The target is a DUF982 domain-containing protein from unclassified Rhizobium; the binder is a 93-residue minibinder.

Target sequence: MTIEPSRPLVPQWAAPISVRIGNGHSELIHGPDEALYYFRHRWPLTDSLALDTARRRCLEARGFDIPCETAKDAVIAAAIEAKILA

Starting design, the first template: NEEEKEEEKKELELQIKVLEAILKELRKKKKKGEKFDKKAFYKELKKILGDGKELEEALYFLSDLKAHNVKSVDSAIAAGEARLAEVRAELAQ

Predicted complex (target, then binder):
Amino acid sequence: MTIEPSRPLVPQWAAPISVRIGNGHSELIHGPDEALYYFRHRWPLTDSLALDTARRRCLEARGFDIPCETAKDAVIAAAIEAKILA
Amino acid sequence: NEEEKEEEKKELELQIKVLEAILKELRKKKKKGEKFDKKAFYKELKKILGDGKELEEALYFLSDLKAHNVKSVDSAIAAGEARLAEVRAELAQ
């Protein structure tokens, strides 16, 4: 009898969000976990209400089985404000 | 440098404050024999911590409980105690 390991619930968006940060290539953000990484480490605009909203929505989606698509719109809005939506 | 060290210290102190509040509420639930309901607990924490950075820190903890499939008050207490010990050790460095 095989015991399946416990696995994290890491929801992903059906269509990822494409961003371009600085002079690099466009990059894909696939869901709330990746978005949180980008907010902490890569985001060019750190003092933004849109970013604060997106962060809260991603954390809620990650923690509470809320459809991750509700967080996607907030991340897109934050990317537009930061002028990185590709 | 001194500004980065002070900011890191303030972050750790915030995490300790939040974890202590979480543990206090979880121990109350254990004493009452209540079931662990993460959504209801988040609402309780929102009332206690407000809707700012303290609640955001609590959300990191609660989402970590989900990622590790923590379903009981006892398991949540154990996770909180382990995290608090880690943060306290880091602050003491």

Every structure here is a computed model, and every effect on binding is likewise a computational call, drawn from how a structure prediction model scored the interface, not a laboratory measurement.

### Design 1: K39H, Y42A, D51E, E56R

The interaction made by the K39H, Y42A, D51E, E56R variant is predicted to lose strength against the template, which stays the starting design. Lys39 and Tyr42 sit on binder helix 2, Asp51 in the loop after it, and Glu56 on helix 3. Neither template nor variant has a trustworthy placement on the target, so contacts cannot explain the drop. E56R reverses a charge, which may contribute, but the four changes are not separated.

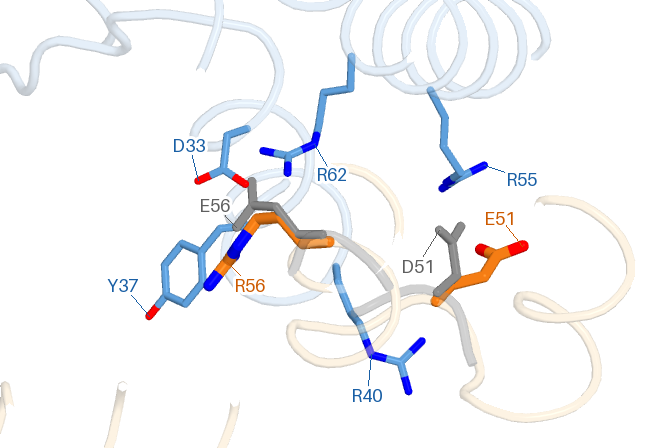
Close-up of E56R and D51E, old side chains gray, new ones orange and target residues, including Asp33, Arg55 and Arg62, blue, with the old binder laid onto the new pose. The close-ups each come from a single predicted structure, whose polar contacts are dashed; the text follows the consensus of the predictions, so the two can differ.

### Design 2: K39R, Y42A, Y60F, L62Y

Predicted affinity after K39R, Y42A, Y60F and L62Y stands below that of the template, which is kept. Tyr60 and Leu62 belong to binder helix 3. K39R preserves positive charge, Y60F removes only a hydroxyl, and L62Y adds an aromatic ring with a polar end. Y42A is the most drastic cut, and losing that ring may hurt, though no reliable pose exists to show it and the changes come together.

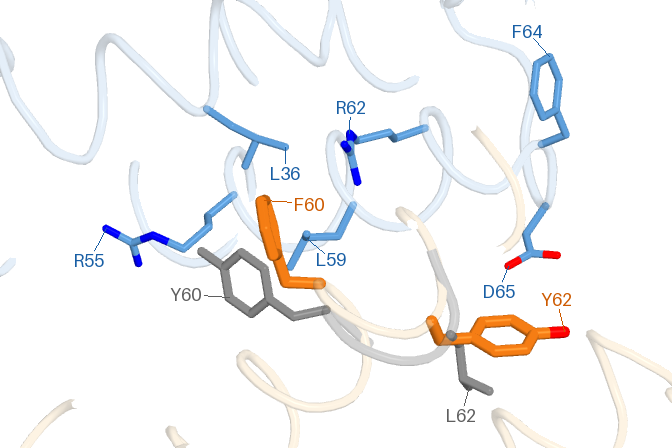
Close-up of Y60F and L62Y with target residues Leu59, Arg62 and Phe64 among those drawn.

### Design 3: K39Y, E56D, L59A, K66L

Against the template, the K39Y, E56D, L59A, K66L variant loses on predicted affinity, and the template is unchanged. K39Y and K66L both trade a positive charge for a less polar side chain, while E56D keeps its negative charge on a shorter one. On helix 3, L59A strips away most of a greasy side chain, a plausible source of lost packing. With the binder's position still unresolved, that remains a guess about one change in four.

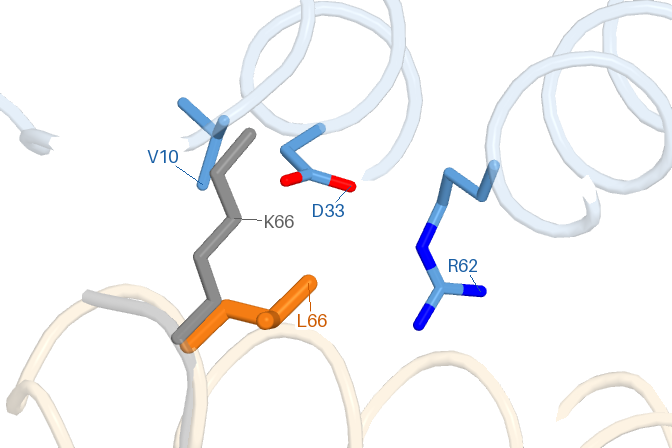
Close-up of K66L beside target residues Val10, Asp33 and Arg62, with the old binder laid onto the new pose.

### Design 4: Y42N, L55A, A67G, N69I

Binding of the target by this binder after Y42N, L55A, A67G and N69I is predicted to deteriorate, so the template stands. Leu55 and Ala67 lie on binder helix 3, and Asn69 in the loop that follows. Tyr42 becomes small and polar, Leu55 shrinks, and Asn69 turns greasy. A67G may also loosen the helix, since glycine is flexible. No dependable contacts are available before or after to choose among these.

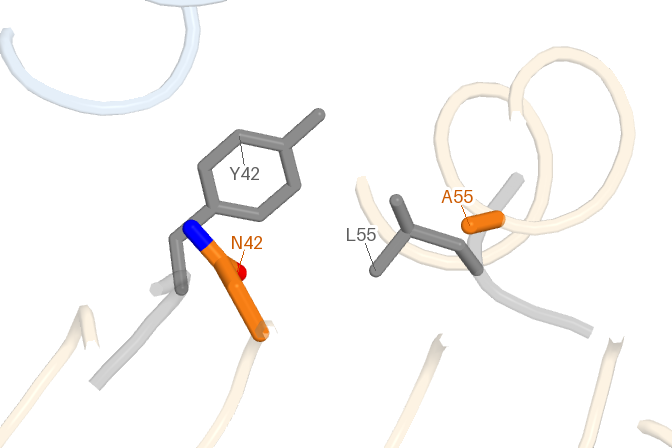
Close-up of Y42N and L55A, with the old binder laid onto the new pose and no target residue close enough to be drawn.

### Design 5: Y42Q, L55V, E56K, A67D

Introduce Y42Q, L55V, E56K and A67D and what you get is a predicted decline in binding; the template is retained. Glutamine at 42 can still form hydrogen bonds but has no aromatic ring, which may matter. L55V is a milder trim than alanine, E56K reverses a charge, and A67D adds one. The binding pose is again uncertain, and the set cannot be pulled apart.

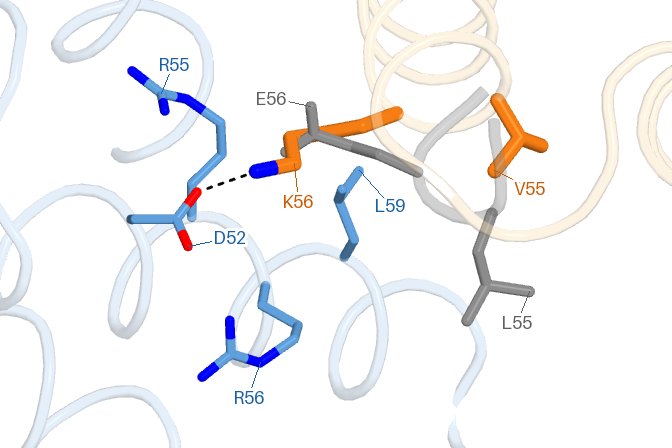
Close-up of E56K and L55V near target residues Asp52, Arg55, Arg56 and Leu59.

### Design 6: Y60P, A67Y

The Y60P, A67Y variant shows reduced predicted binding to the target, and the template carries on. Both positions are on binder helix 3. Proline within a helix tends to break or kink it, so Y60P is a likely culprit. A67Y adds a large aromatic side chain whose own effect stays hidden, and neither model places the binder with confidence.

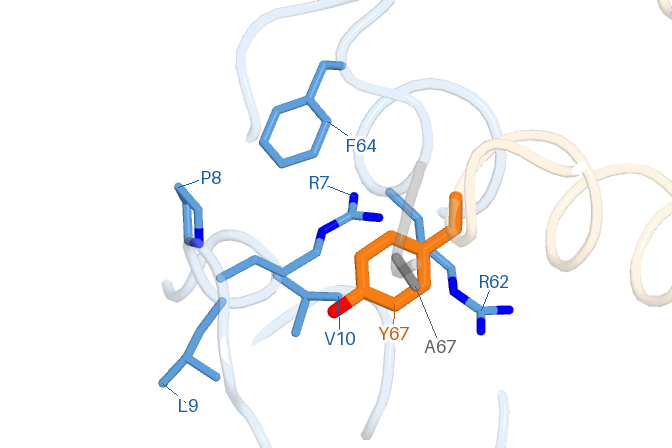
Close-up of A67Y with target residues Arg7, Leu9, Arg62 and Phe64 among those drawn.

### Design 7: K38P, G52K, E56R, K66R

The interaction made by the K38P, G52K, E56R, K66R variant is predicted to lose strength against the template, which remains in place. Lys38 is on binder helix 2 and Gly52 in the loop between helices 2 and 3. K66R is conservative, exchanging one positive side chain for another. K38P puts a proline into a helix, which probably disturbs its shape. The interface is too poorly defined to test this against contacts.

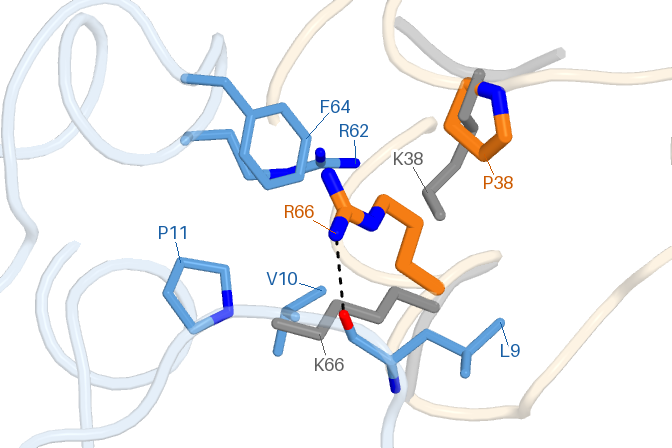
Close-up of K66R and K38P near target residues Leu9, Pro11, Arg62 and Phe64, with the old binder laid onto the new pose.

### Design 8: E7K

Predicted affinity after E7K stands level with that of the template, and the change is not carried forward. Glu7 is on binder helix 1. Made alone, this reversal from negative to positive charge has no noticeable predicted effect. The simplest reading is that position 7 has little influence on binding, although an unsettled pose cannot confirm that it lies away from the target.

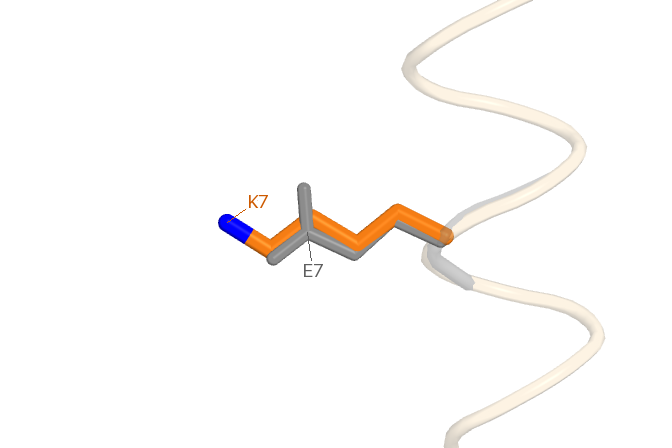
Close-up of E7K, with the old binder laid onto the new pose and no target residue close enough to be drawn.

### Design 9: L59F, K66L

Against the template, the L59F, K66L variant loses on predicted affinity; the template is untouched. L59F keeps helix 3 greasy at this position but replaces leucine with a larger, flat ring. That extra bulk may fit poorly, just as alanine may leave too little. K66L again removes a positive charge. Both models lack a firm binding pose, and the two changes are not tested apart here.

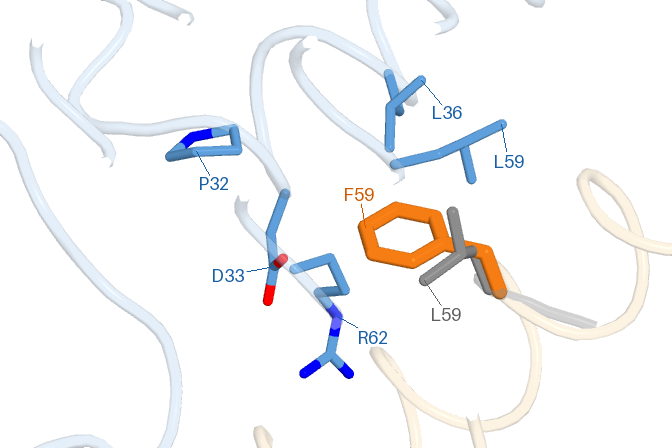
Close-up of L59F near target residues Asp33, Leu36, Leu59 and Arg62, with the old binder laid onto the new pose.

### Design 10: K66W

Binding of the target by this binder after K66W is predicted to remain comparable, and the template keeps its lysine. This single change replaces a long, positively charged side chain with a bulky aromatic one. The tie suggests that the charge at 66 is not essential in this template, so its loss is a weak explanation for the earlier K66L designs. Contacts offer no further help, as the placement remains unclear.

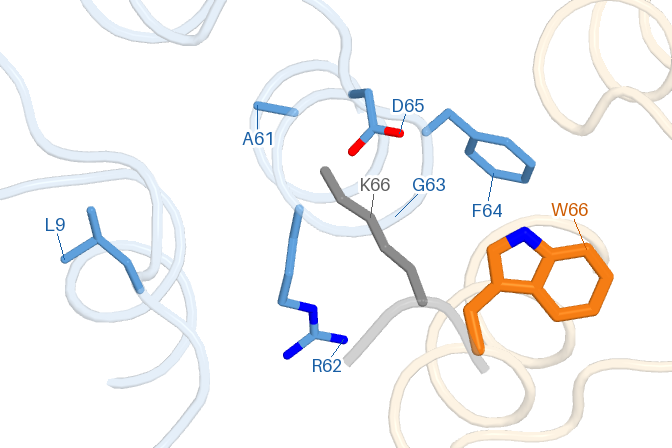
Close-up of K66W with target residues Leu9, Arg62, Gly63 and Phe64 among those drawn.

### Design 11: L55F

Introduce L55F and what you get is a predicted decline in binding, so leucine stays in the template. Here the change stands alone, and the drop belongs to it. Phenylalanine is still greasy but bulkier and more rigid, and may not fit the space that leucine occupies on helix 3. Whether the misfit is against the target or within the binder cannot be told without a reliable pose.

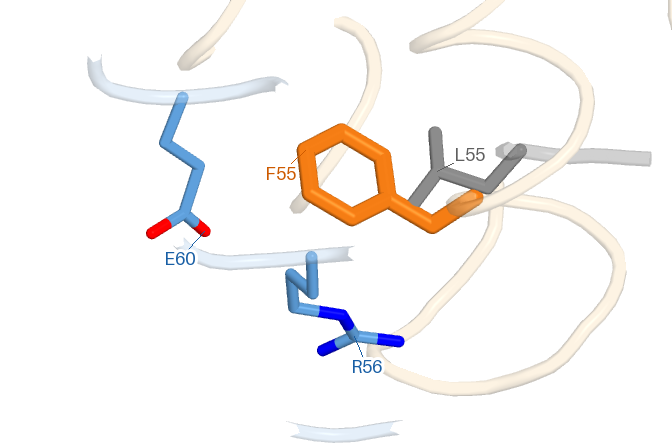
Close-up of L55F beside target residues Arg56 and Glu60.

### Design 12: S63V

The S63V variant shows far better predicted binding to the target and becomes the new template. This one change on binder helix 3 accounts for the whole gain. The model now has a confident pose, in which binder Val63 rests against the target's Leu59 and Arg62. Serine is small and polar; valine offers a greasier surface, which probably suits leucine and the carbon-rich part of arginine's side chain.

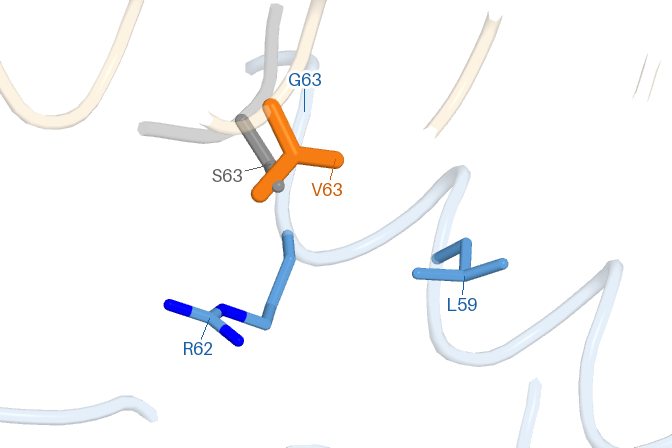
Close-up of S63V beside target residues Leu59, Arg62 and Gly63.

### Design 13: K5E, I48L, L62F, V63A

The interaction made by the K5E, I48L, L62F, V63A variant is predicted to lose strength against the template, which keeps Val63. Lys5 on helix 1 and Ile48 on helix 2 have no lasting target contact before or after. L62F improves a marginal touch on the target's Phe64 into real packing. Meanwhile Ala63 keeps Arg62 but loses the target's Leu59, the binder's Leu59 leaves Phe64, and Gly52's backbone hydrogen bond to Arg56 disappears. The smaller side chain at 63 probably contributes, but the changes are joined.

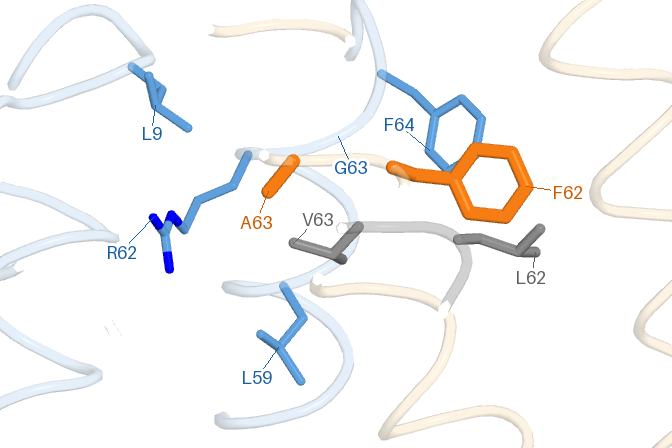
Close-up of V63A and L62F with target residues Leu59, Arg62 and Phe64 among those drawn.

### Design 14: K38L, Y42E, K53D, V63A

Predicted affinity after K38L, Y42E, K53D and V63A stands far below that of the template, which is retained. In the template, Lys38's side chain hydrogen-bonds to the backbone of target Gly63, Tyr42 hydrogen-bonds to Glu60 and packs on Glu60 and Phe64, and Val63 covers Leu59 and Arg62. Lys53 has no steady contact. The variant loses its confident pose altogether. Y42E sets a negative charge where Glu60 was the partner, so repulsion may be part of the damage; the shares are unknown.

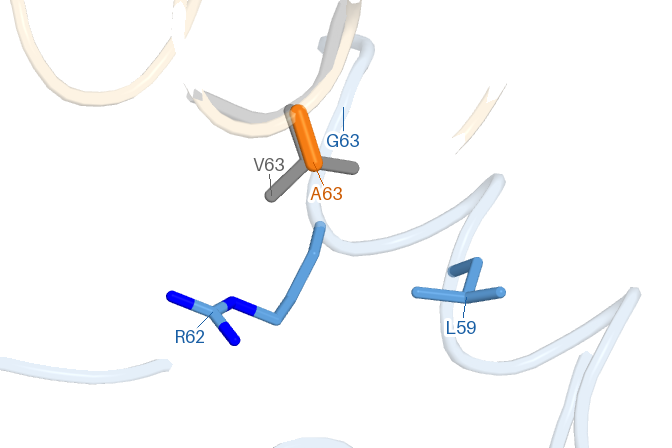
Close-up of V63A beside target residues Leu59, Arg62 and Gly63, with the variant laid onto the earlier design's pose.

### Design 15: K38R, S75G

Against the template, the K38R, S75G variant ties on predicted affinity, and neither change is kept. Arg38 retains the side-chain hydrogen bond to the backbone of target Gly63 and also packs on Phe64. Ser75, on binder helix 4, touches nothing on the target, nor does its glycine replacement. Arginine seems able to do lysine's job here because both are long and positively charged, yet the added packing brings no predicted gain in this pair.

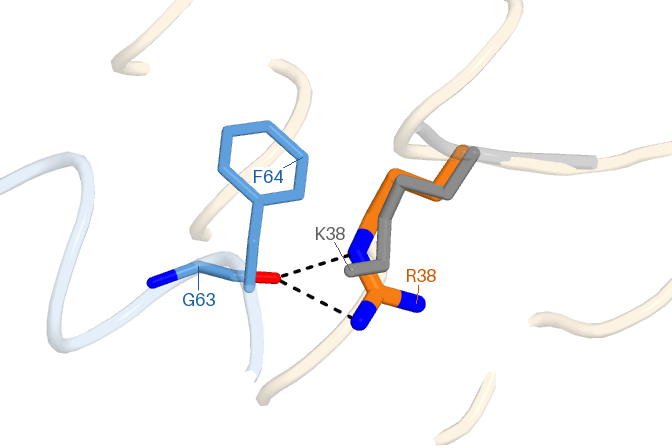
Close-up of K38R beside target residues Gly63 and Phe64.

### Design 16: A21I, A67E

Binding of the target by this binder after A21I and A67E is predicted to improve, and both changes enter the template. Ile21, on helix 1, makes no steady target contact. Glu67 forms salt bridges with the target's Arg7 and Arg62 and packs on Arg7, where alanine made no contact; its negative charge suits these arginines. The pose also shifts. Tyr42 gains packing on Ile66, and Lys46 gains a salt bridge with Glu60 but comes near the like-charged Arg57. Lost are Lys38's bond to Gly63, Gly52's backbone bond to Arg56 and Val63's packing on Leu59. The credit remains shared.

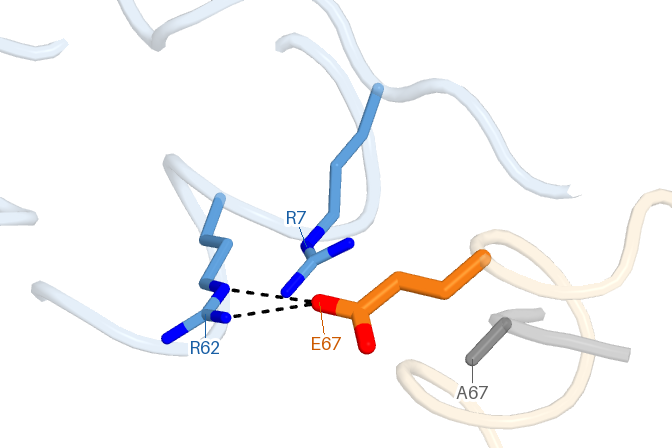
Close-up of A67E beside target residues Arg7 and Arg62.

### Design 17: E11K, K38R, L55M, H68R

Introduce E11K, K38R, L55M and H68R and what you get is a predicted improvement in binding; all four join the template. Lys38 had only a faint touch on Phe64 after the shift. Arg38 packs there and hydrogen-bonds to Gly63's backbone, consistent with a long, positive side chain suiting this spot. Met55 gives up leucine's packing on Arg56, while positions 11 (helix 1) and 68 (helix 3) stay clear of the target. Elsewhere, Lys53 gains a salt bridge with Asp52, Lys66's hydrogen bond moves from Gly63's backbone to Arg62's, Asp51 nears the like-charged Glu60, and the binder's Leu59 leaves Phe64. No single change can claim the gain.

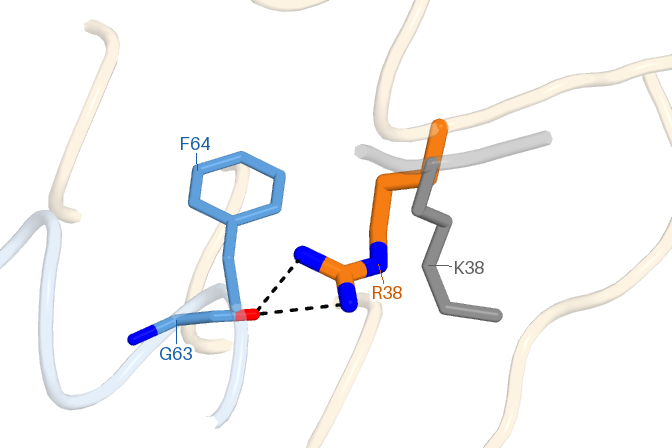
Close-up of K38R beside target residues Gly63 and Phe64.

### Design 18: K29A, E57A

The K29A, E57A variant shows improved predicted binding to the target, and both changes are adopted. Lys29 is on binder helix 1 and Glu57 on helix 3. Neither the original charged side chains nor the alanines make steady target contact, so the interface does not explain the gain. Alanine favors helices, and a steadier binder is one possible reason, but the pair is not separated.

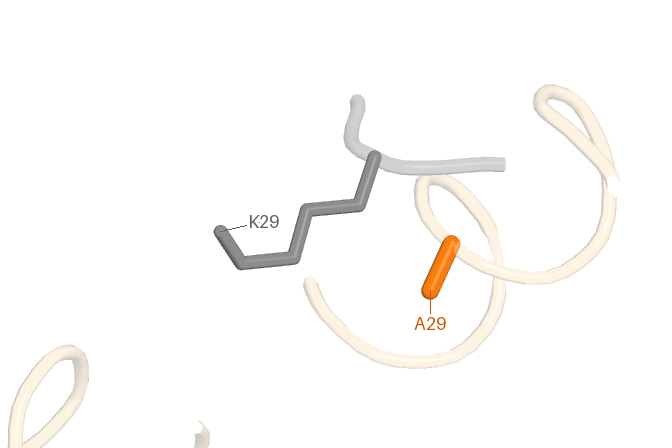
Close-up of K29A, with no target residue close enough to be drawn.

### The final design

The last template is the overall best, predicted to bind far better than the starting design. It carries E11K, A21I, K29A, K38R, L55M, E57A, S63V, A67E and H68R.

Final design: NEEEKEEEKKKLELQIKVLEIILKELRKAKKKGEKFDRKAFYKELKKILGDGKEMEAALYFLVDLKERNVKSVDSAIAAGEARLAEVRAELAQ

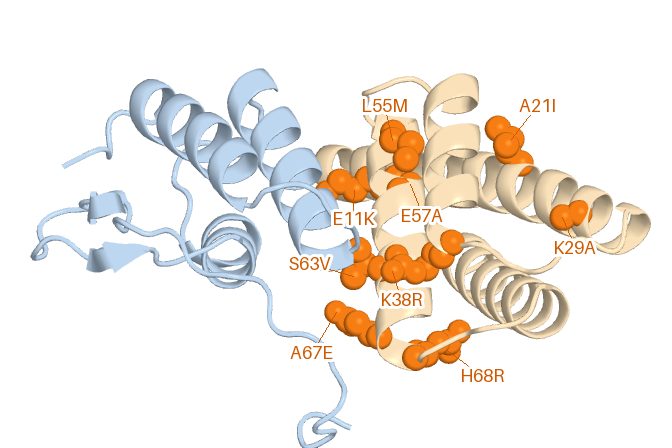
The whole final complex, target pale blue and binder pale orange, with the side chains that differ from the start as orange spheres.

### What this target wants from a binder

The predictions favor a binder that lays helices 2 and 3 against the target's helical stretch from Asp52 to Gly63 and the loop residues just after it.

The clearest lesson is at 63, where valine alone brings a large predicted gain over serine and, in the final model, packs on the target's Leu59 and Arg62. Both returns to alanine accompany losses, though always with other changes. Nearby, leucines at 59 and 62 supply further greasy contact. Alanine and phenylalanine at 59 appear only in weaker combinations, as do tyrosine and phenylalanine at 62. Position 55 disfavors phenylalanine on its own; methionine is accepted within a successful group.

On helix 2, the predictions favor tyrosine at 42, which packs on Glu60 and Phe64 and hydrogen-bonds to Glu60. Alanine, asparagine, glutamine and glutamate all occur in losing sets. Position 38 suits a long, positive side chain that reaches Gly63's backbone and, as arginine, Phe64.

Charge should be matched to its neighbors. Negative Asp51, Glu56 and Glu67 pair with the target's arginines, while positive Lys39, Lys46 and Lys53 pair with Asp65, Glu60 and Asp52. Some like charges remain close, so the match is imperfect. At 66, lysine bonds to Arg62's backbone, but tryptophan tied in the early template, so lysine is not shown to be essential.

What to avoid, on these predictions, is proline within the contacting helices, a negative charge at 42 facing Glu60, and a reversed charge at 56; each was tried only alongside other changes, so these remain cautions and not proven rules.